# Shaping a nanobody interface against PqqD

The starting design is a nanobody (VHH) that sits across a set of β-strands in its target, coenzyme PQQ synthesis protein D (PqqD) from Streptomyces. All structures here are computed, and each effect on binding is a prediction drawn from the modelled interface, not a measurement.

Target sequence: MKLRNRKHLVVTDTDYGAVLLDTKSGQYWQLNPPGAVIVRTLLDGEGPDEAIRRVTDRFDVETERATTDVHALIEAMRSAGVVEK

Starting nanobody: DVQLVESGGGLVQPGGSLRLSCAASGFTISGYIMSWFRQAPGKEREFIGAIDWNGGFTWYADSEKGRFTISRDNSKNTLYLQMNSLRPEDTAVYYCAARRRRNDNSFVKPDYWGQGTLVTVSS

Backbone model:
Amino acid sequence: MKLRNRKHLVVTDTDYGAVLLDTKSGQYWQLNPPGAVIVRTLLDGEGPDEAIRRVTDRFDVETERATTDVHALIEAMRSAGVVEK
Amino acid sequence: DVQLVESGGGLVQPGGSLRLSCAASGFTISGYIMSWFRQAPGKEREFIGAIDWNGGFTWYADSEKGRFTISRDNSKNTLYLQMNSLRPEDTAVYYCAARRRRNDNSFVKPDYWGQGTLVTVSS
């Protein structure tokens, strides 16, 4: 999976999760703690399967629910122009 | 009526400094991430930086490293932009924007925009 303009994307940890910022466009994403894990996994160059595994490892959530949440977040990122196809 | 009103723009010489203010009315900025943008003639609007609702985190565009500082005073319902070492390329209309804090993994576009204040950097 390929992030659009990866060099302009910054993730900053916060007290409430994280912020994903595109420093070129000024678009930014407010993330809860599972969302932060998903986005950081994708920024590491990993795919949805690894994001699902990391979410289920760190949070009390079933694999089916984590799968749904990971794919929903990726699709939202794609619609916002952050993710290539 | 919700309003964001920028002020403090004007003519300044290269190397000079300006402090812009953005006063909010009709809502309290304490629940909002506040940001600054600018738009030079013939160019698209450009992100400058943002500051979270309590001032604990700030984010800046790469092009503005070290020259600009964003701050907020929630008790005065006001956002600030300190601009130092100004260059002719900084000539633009400067806008503030507010977006509501969310806790739901979403890209959030600004809810409110100001009208802009003109900064001209010229000899």
């Amino acid at each position: 999976m390929k992030l659009r303009n990866r060099k302009h994307l910054v993730v900053t940890d916060t007290d409430y999760g994280a912020v994903l910022l595109d420093t070129k466009s000024g678009q930014y994403w407010q993330l809860n703690p599972p969302g932060a894990v998903i986005v950081r996994t994708l920024l590491d160059g990993e795919g949805p399967d690894e994001a699902i595994r990391r979410v289920t490892d760190r949070f009390d959530v079933e694999t089916e629910r984590a799968t749904t949440d990971v794919h929903a977040l990726i699709e939202a990122m794609r619609s916002a122009g952050v993710v290539e196809k | 009526d919700v309003q964001l009103v920028e002020s403090g723009g004007g003519l300044v010489q290269p190397g000079g400094s300006l402090r812009l203010s953005c006063a909010a009315s009709g809502f309290t900025i304490s629940g909002y991430i506040m940001s600054w943008f600018r738009q030079a003639p013939g160019k698209e609007r450009e992100f400058i930086g943002a500051i979270d609702w309590n001032g604990g985190f700030t984010w800046y565009a790469d092009s503005e490293k070290g020259r600009f500082t964003i701050s907020r005073d929630n008790s005065k319902n006001t956002l600030y932009l300190q601009m130092n070492s100004l260059r002719p390329e900084d000539t633009a209309v400067y806008y503030c924007a507010a977006r509501r804090r969310r806790n739901d993994n979403s890209f959030v576009k600004p809810d409110y925009w100001g009208q802009g204040t003109l900064v001209t950097v010229s000899s």

Numbering is sequential along each chain, with no antibody scheme applied.

The binder's CDR3 runs alongside a target strand, with V108 and S106 making backbone-to-backbone hydrogen bonds to target Y28 and Q30, respectively. Between them, F107 lies against target Y28, W29 and A80, while N105 reaches target L31 and N32. Binder I33, A50 and R99 also surround target Y28. In CDR2, W53 meets target Y16, F57 meets target T14, and W59 covers target T12, V19 and L21. Framework F47 rests on target L21 and G26.

## CDR3 and the target strand

Design 1 combines R101L and S106G and is predicted to be neutral relative to the start. Binder R101 only grazes target Q30, whereas leucine lies against the ring of target Y16. Glycine at 106 keeps the bond to target Q30, which needs no side chain. Elsewhere, binder N54 gains a hydrogen bond to target D15, but binder D52 brings a like charge near that aspartate. Gains and losses may cancel, and the start remains the running best.

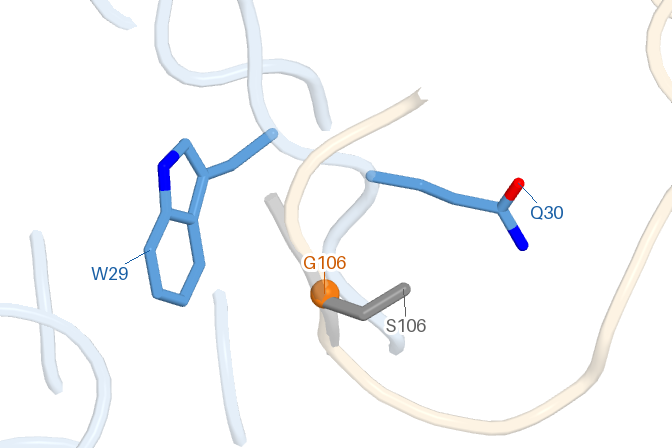
The S106G edit beside target W29 and Q30, with the old side chain in gray, the new residue in orange and target residues in blue. In every panel, a dashed line is a polar contact in that particular model; a bond that most other predictions lack is treated as absent in the text.

Design 2, with R102L and F107S, is predicted to be deleterious. In the start, binder R102 has a backbone hydrogen bond with target Q30, and F107 spans the gap between the target strand and helical A80. Serine is probably too small to cover that surface. However, the variant cannot be placed reliably, and either edit could be responsible.

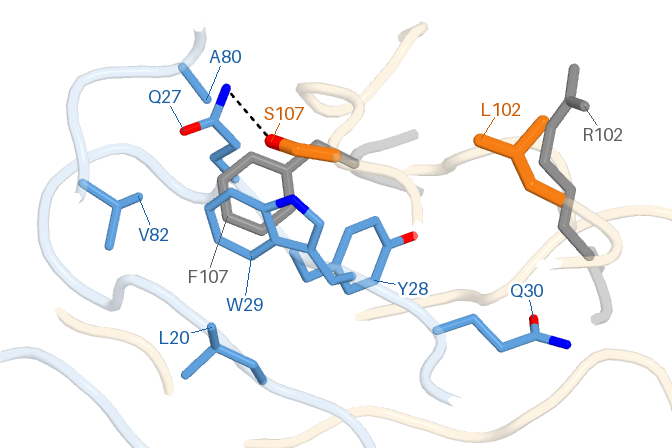
F107S and R102L near target Y28, W29, Q30 and A80.

Design 3 pairs I33V with F107H, and the prediction is again deleterious. Binder I33, in CDR1, normally touches target Y28 and Q30. Valine shortens it, and histidine puts a smaller, more polar ring at 107. Both edits might loosen packing around target Y28, though no dependable pose confirms this.

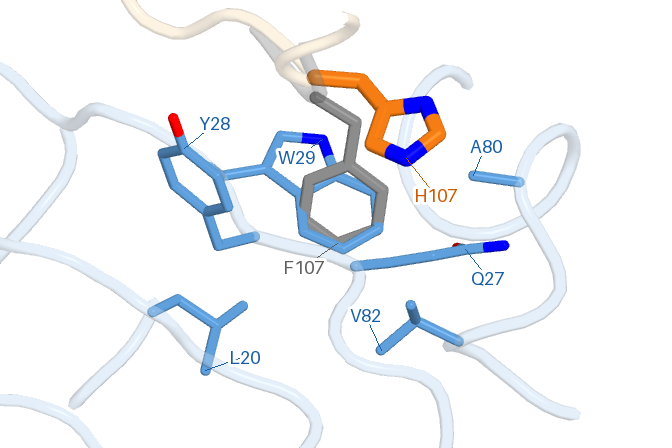
F107H with target Q27, Y28, W29 and A80.

In design 4, S35V and N105E are together predicted to be deleterious. Binder S35 has no consistent target contact, but N105 leans on target L31 and hydrogen-bonds to target N32, including its backbone. Glutamate is longer and, when charged, cannot donate a side-chain hydrogen bond. That is a plausible cost, but the new pose is uncertain and S35V may contribute.

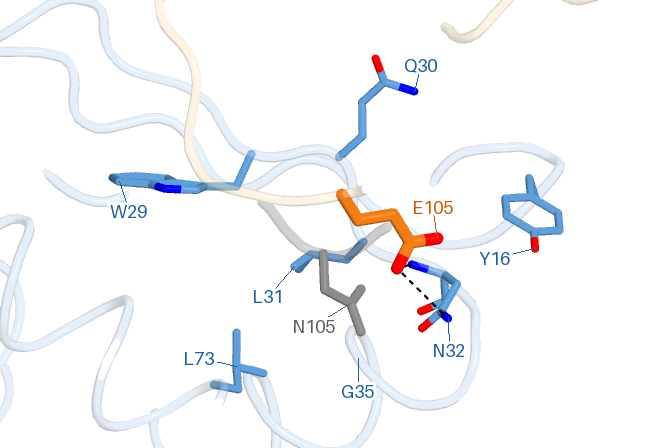
N105E near target Q30, L31, N32 and L73.

Design 5 makes N105Y alone, which is predicted to be deleterious. Although the complex is not modelled with confidence, the loss now belongs to one position. A bulky phenol ring probably cannot reproduce the short-range bonds of asparagine to target N32.

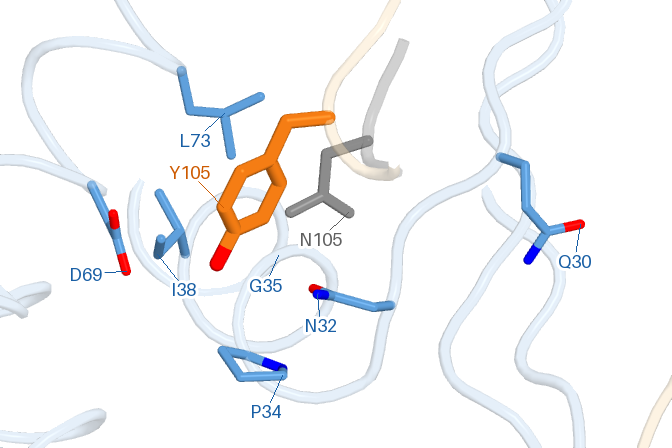
N105Y among target N32, P34, G35 and L73.

N105H, in design 6, is also predicted to be deleterious, with no settled placement on the target. Histidine can both donate and accept hydrogen bonds, so polarity alone seems insufficient. The site beside target N32 appears to prefer the size and geometry of asparagine's amide.

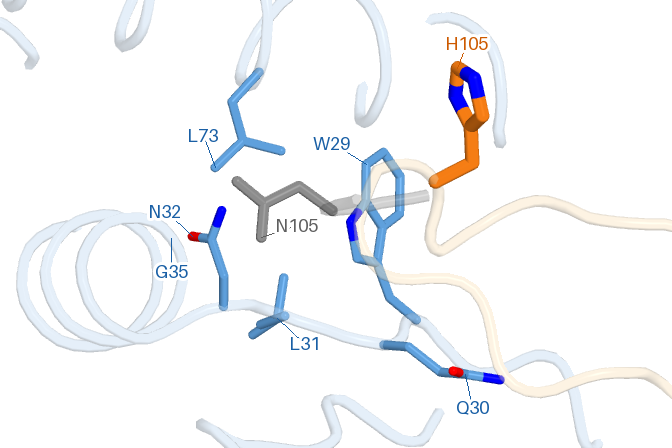
N105H laid onto the earlier design's pose, beside target L31, N32 and L73.

Design 7 introduces F107R and is predicted to be neutral. Arginine gives up the ring's contacts with target Y28 and A80, but stays against target W29 and adds a hydrogen bond to target Q27. A carbon stem with a polar tip can apparently stand in for an aromatic ring here. The start is still the running best.

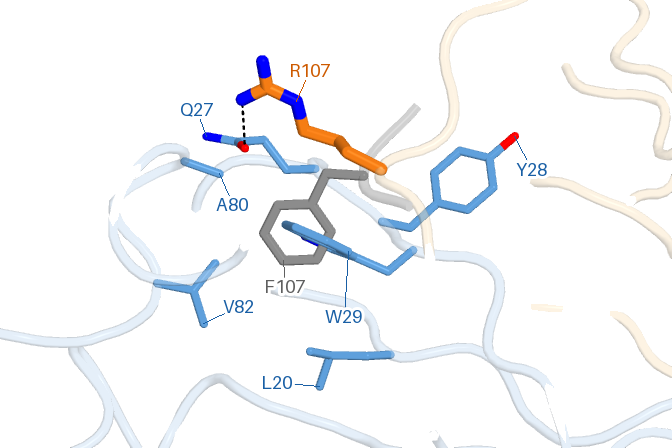
F107R with target Q27, Y28, W29 and A80.

Design 8 joins R101L with F107E, a combination predicted to be beneficial. Binder L101 again trades a glancing contact with target Q30 for packing against target Y16. E107 leaves target Y28 and A80, lies along target Q27 and W29, and hydrogen-bonds to Q27, whose amide is a natural donor for a carboxylate. Binder D62 also gains a backbone bond to target T23. Neither edit is made alone, so the credit belongs to the pair, and both carry forward in the new running best.

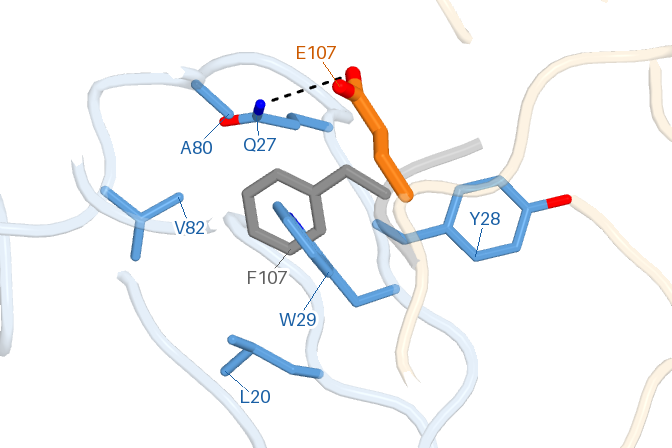
F107E beside target Q27, Y28 and W29.

Design 9 adds R99S and S106D and is predicted to be strongly deleterious. In the running best, binder R99 and S106 both hydrogen-bond to target Q30, the latter through its backbone. Serine at 99 lacks arginine's reach, and aspartate at 106 puts another negative charge between binder D104 and E107. Either could unsettle the loop, but the variant has no trustworthy pose to show which.

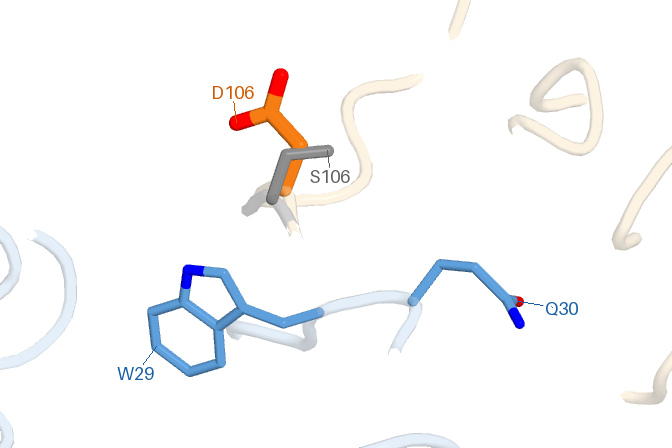
S106D next to target W29 and Q30.

For design 10, N105I with V108I, the prediction is strongly deleterious. In the running best, binder N105 touches target L31 and L73 while bonding to target N32, and V108 fits against target Y28, W29 and Q30. Isoleucine removes the amide at 105 and may crowd the paired backbones at 108. The new arrangement is unresolved, so V108I cannot be judged separately, but the outcome agrees with the earlier replacements of N105.

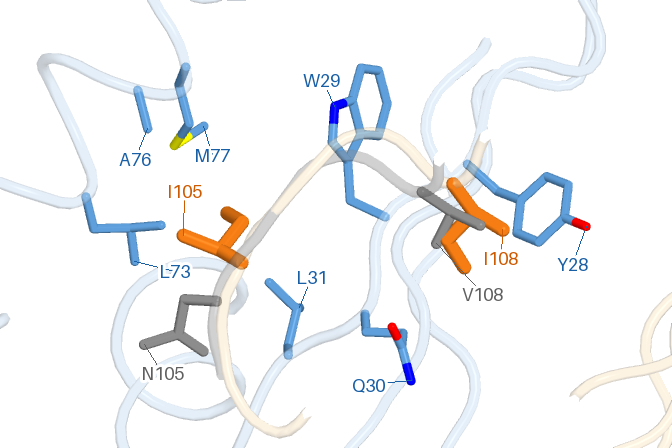
N105I and V108I with target Y28, W29, Q30, L31 and L73.

## CDR2 and the loop around target D15

Design 11 makes the single edit G56R, predicted to be strongly beneficial. Binder G56 has no lasting contact with the target, whereas arginine just reaches target D15. Attraction between opposite charges is a reasonable inference, although so light a contact does not fully explain so large a gain. The interface also shifts: binder F47 gains target T23 and S25, while it and binder A50 leave target Y28. G56R joins R101L and F107E in the running best.

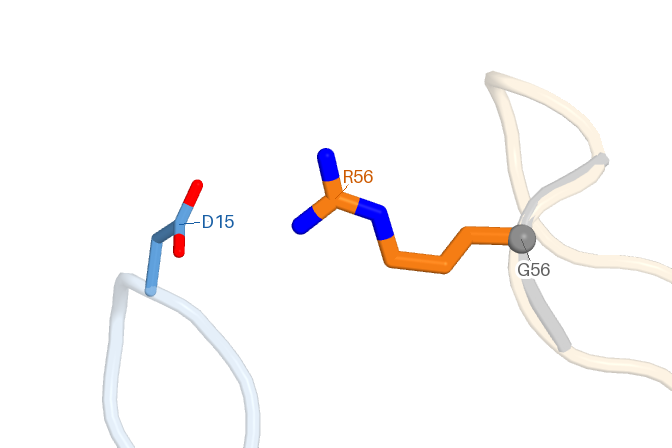
G56R and target D15, with the old binder laid onto the new pose.

## CDR3 side chains near target Q27 and Q30

Design 12 carries E107P and is predicted to be strongly deleterious. Proline still touches target W29 but loses glutamate's packing and hydrogen bond with target Q27. It also restricts the backbone immediately beside binder V108, which pairs with the target strand. Both the lost contact and the constrained geometry may matter.

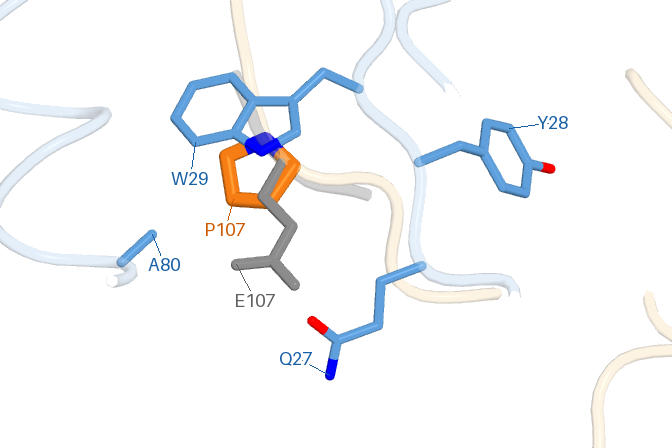
E107P with target Q27, Y28, W29 and A80.

In design 13, L101Q is predicted to be neutral. In the current running best, binder L101 only brushes target Q30, and glutamine does the same. Position 101 therefore seems to contribute little in this setting. Design 11 remains the running best, with leucine retained.

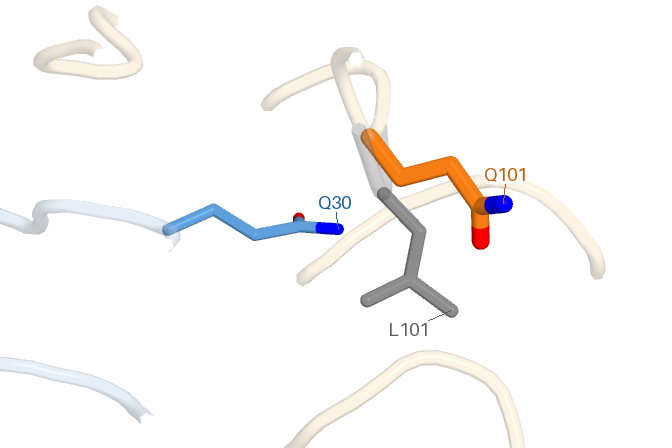
L101Q beside target Q30.

## The sheet face around target V19 and Y28

Design 14 combines W59F and S106R and is predicted to be beneficial. Phenylalanine at 59 keeps tryptophan's packing against target T12, V19 and Y28, while giving up target L21 and the hydrogen bond to T12. At 106, the backbone bond to target Q30 gives way to a contact between arginine and target A76, in a helix. Binder D104 gains a hydrogen bond to target Q30, and binder A50 and W53 return to target Y16 and Y28, with alanine on Y28 and tryptophan on Y16. The pair may let both loops settle more favorably, though the separate effects are unknown. Both edits enter the running best.

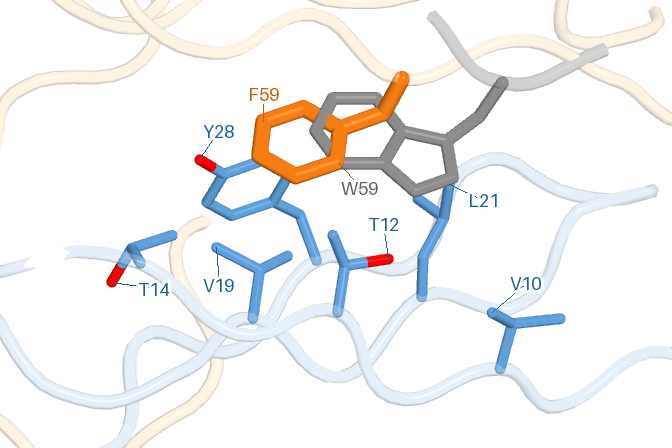
W59F over target T12, V19, L21 and Y28.

Design 15, with I33L and F59H, is predicted to be strongly deleterious. Leucine at 33 touches target Y28, as isoleucine does. Histidine at 59 keeps target T12 and picks up target L21, but loses target V19 and Y28, suggesting that a polar ring suits this largely hydrophobic patch poorly. Binder D104 also loses its contacts with target Q30 and N32. I33L may share the responsibility, and neither edit is kept.

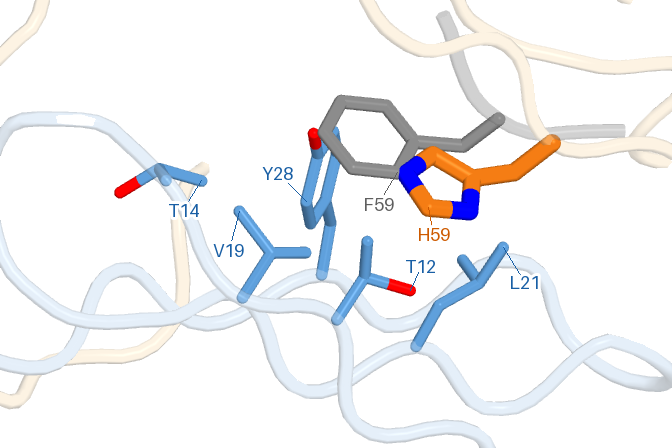
F59H with target T12, V19, L21 and Y28.

Design 16 brings together I33Y and R56H, with a strongly deleterious predicted effect. Tyrosine at 33 extends beyond target Y28 to target V19 and Q30, yet binder F59 loses its own contact with Y28, perhaps through crowding. Binder R56 forms a salt bridge with target D15 in the running best, and the mostly uncharged histidine replaces this with a hydrogen bond. Either edit could account for the loss; a side chain that touches more of the target does not guarantee a better design.

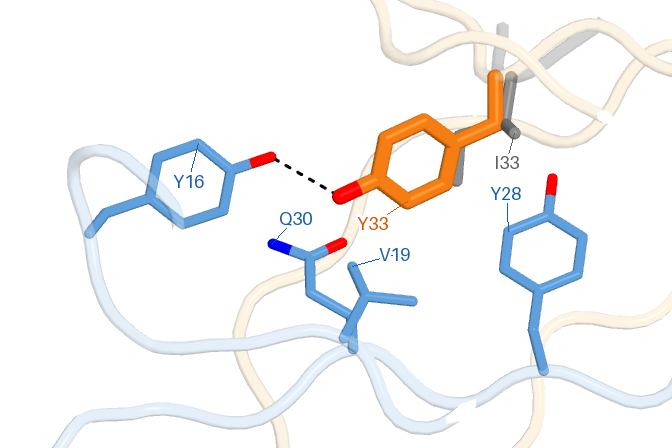
I33Y among target Y16, V19, Y28 and Q30.

## The whole interface

The overall best is design 14, which carries G56R, W59F, R101L, S106R and F107E. Together these edits are predicted to be strongly beneficial relative to the start, and the interface is modelled with confidence.

Final nanobody: DVQLVESGGGLVQPGGSLRLSCAASGFTISGYIMSWFRQAPGKEREFIGAIDWNGRFTFYADSEKGRFTISRDNSKNTLYLQMNSLRPEDTAVYYCAARRLRNDNREVKPDYWGQGTLVTVSS

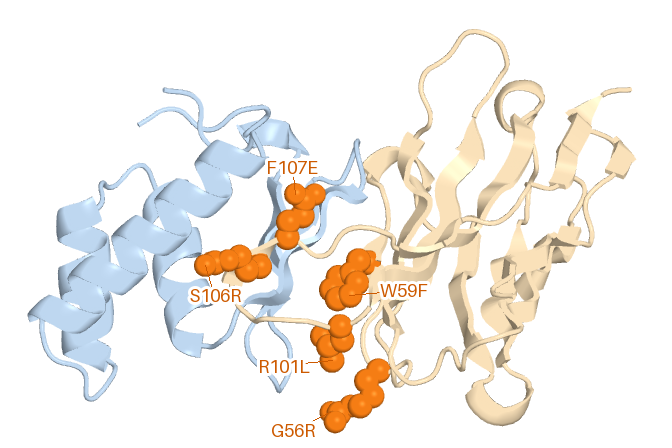
The final complex, with the target in pale blue, the binder in pale orange and the side chains that differ from the start as orange spheres.

The predictions favor a binder whose CDR3 pairs with the target strand, here through backbone bonds from V108 to target Y28 and from N105 to target Q30. Position 105 does best as asparagine, bonded to target N32. Position 107 suits a side chain that lies along target W29 and reaches target Q27, as glutamate does. Position 101 appears more tolerant, and arginine at 106, in combination with F59, extends the interface to target A76.

In CDR2, the predictions favor a positive charge at 56 facing target D15 and a hydrophobic aromatic ring at 59 over target T12, V19 and Y28, with CDR1's I33 retained against the same tyrosine. They disfavor ring side chains at 105 and proline at 107. With less certainty, because the edits come in pairs, they also argue against serine or histidine at 107, histidine at 56 or 59, serine at 99 together with aspartate at 106, and replacing I33 or V108.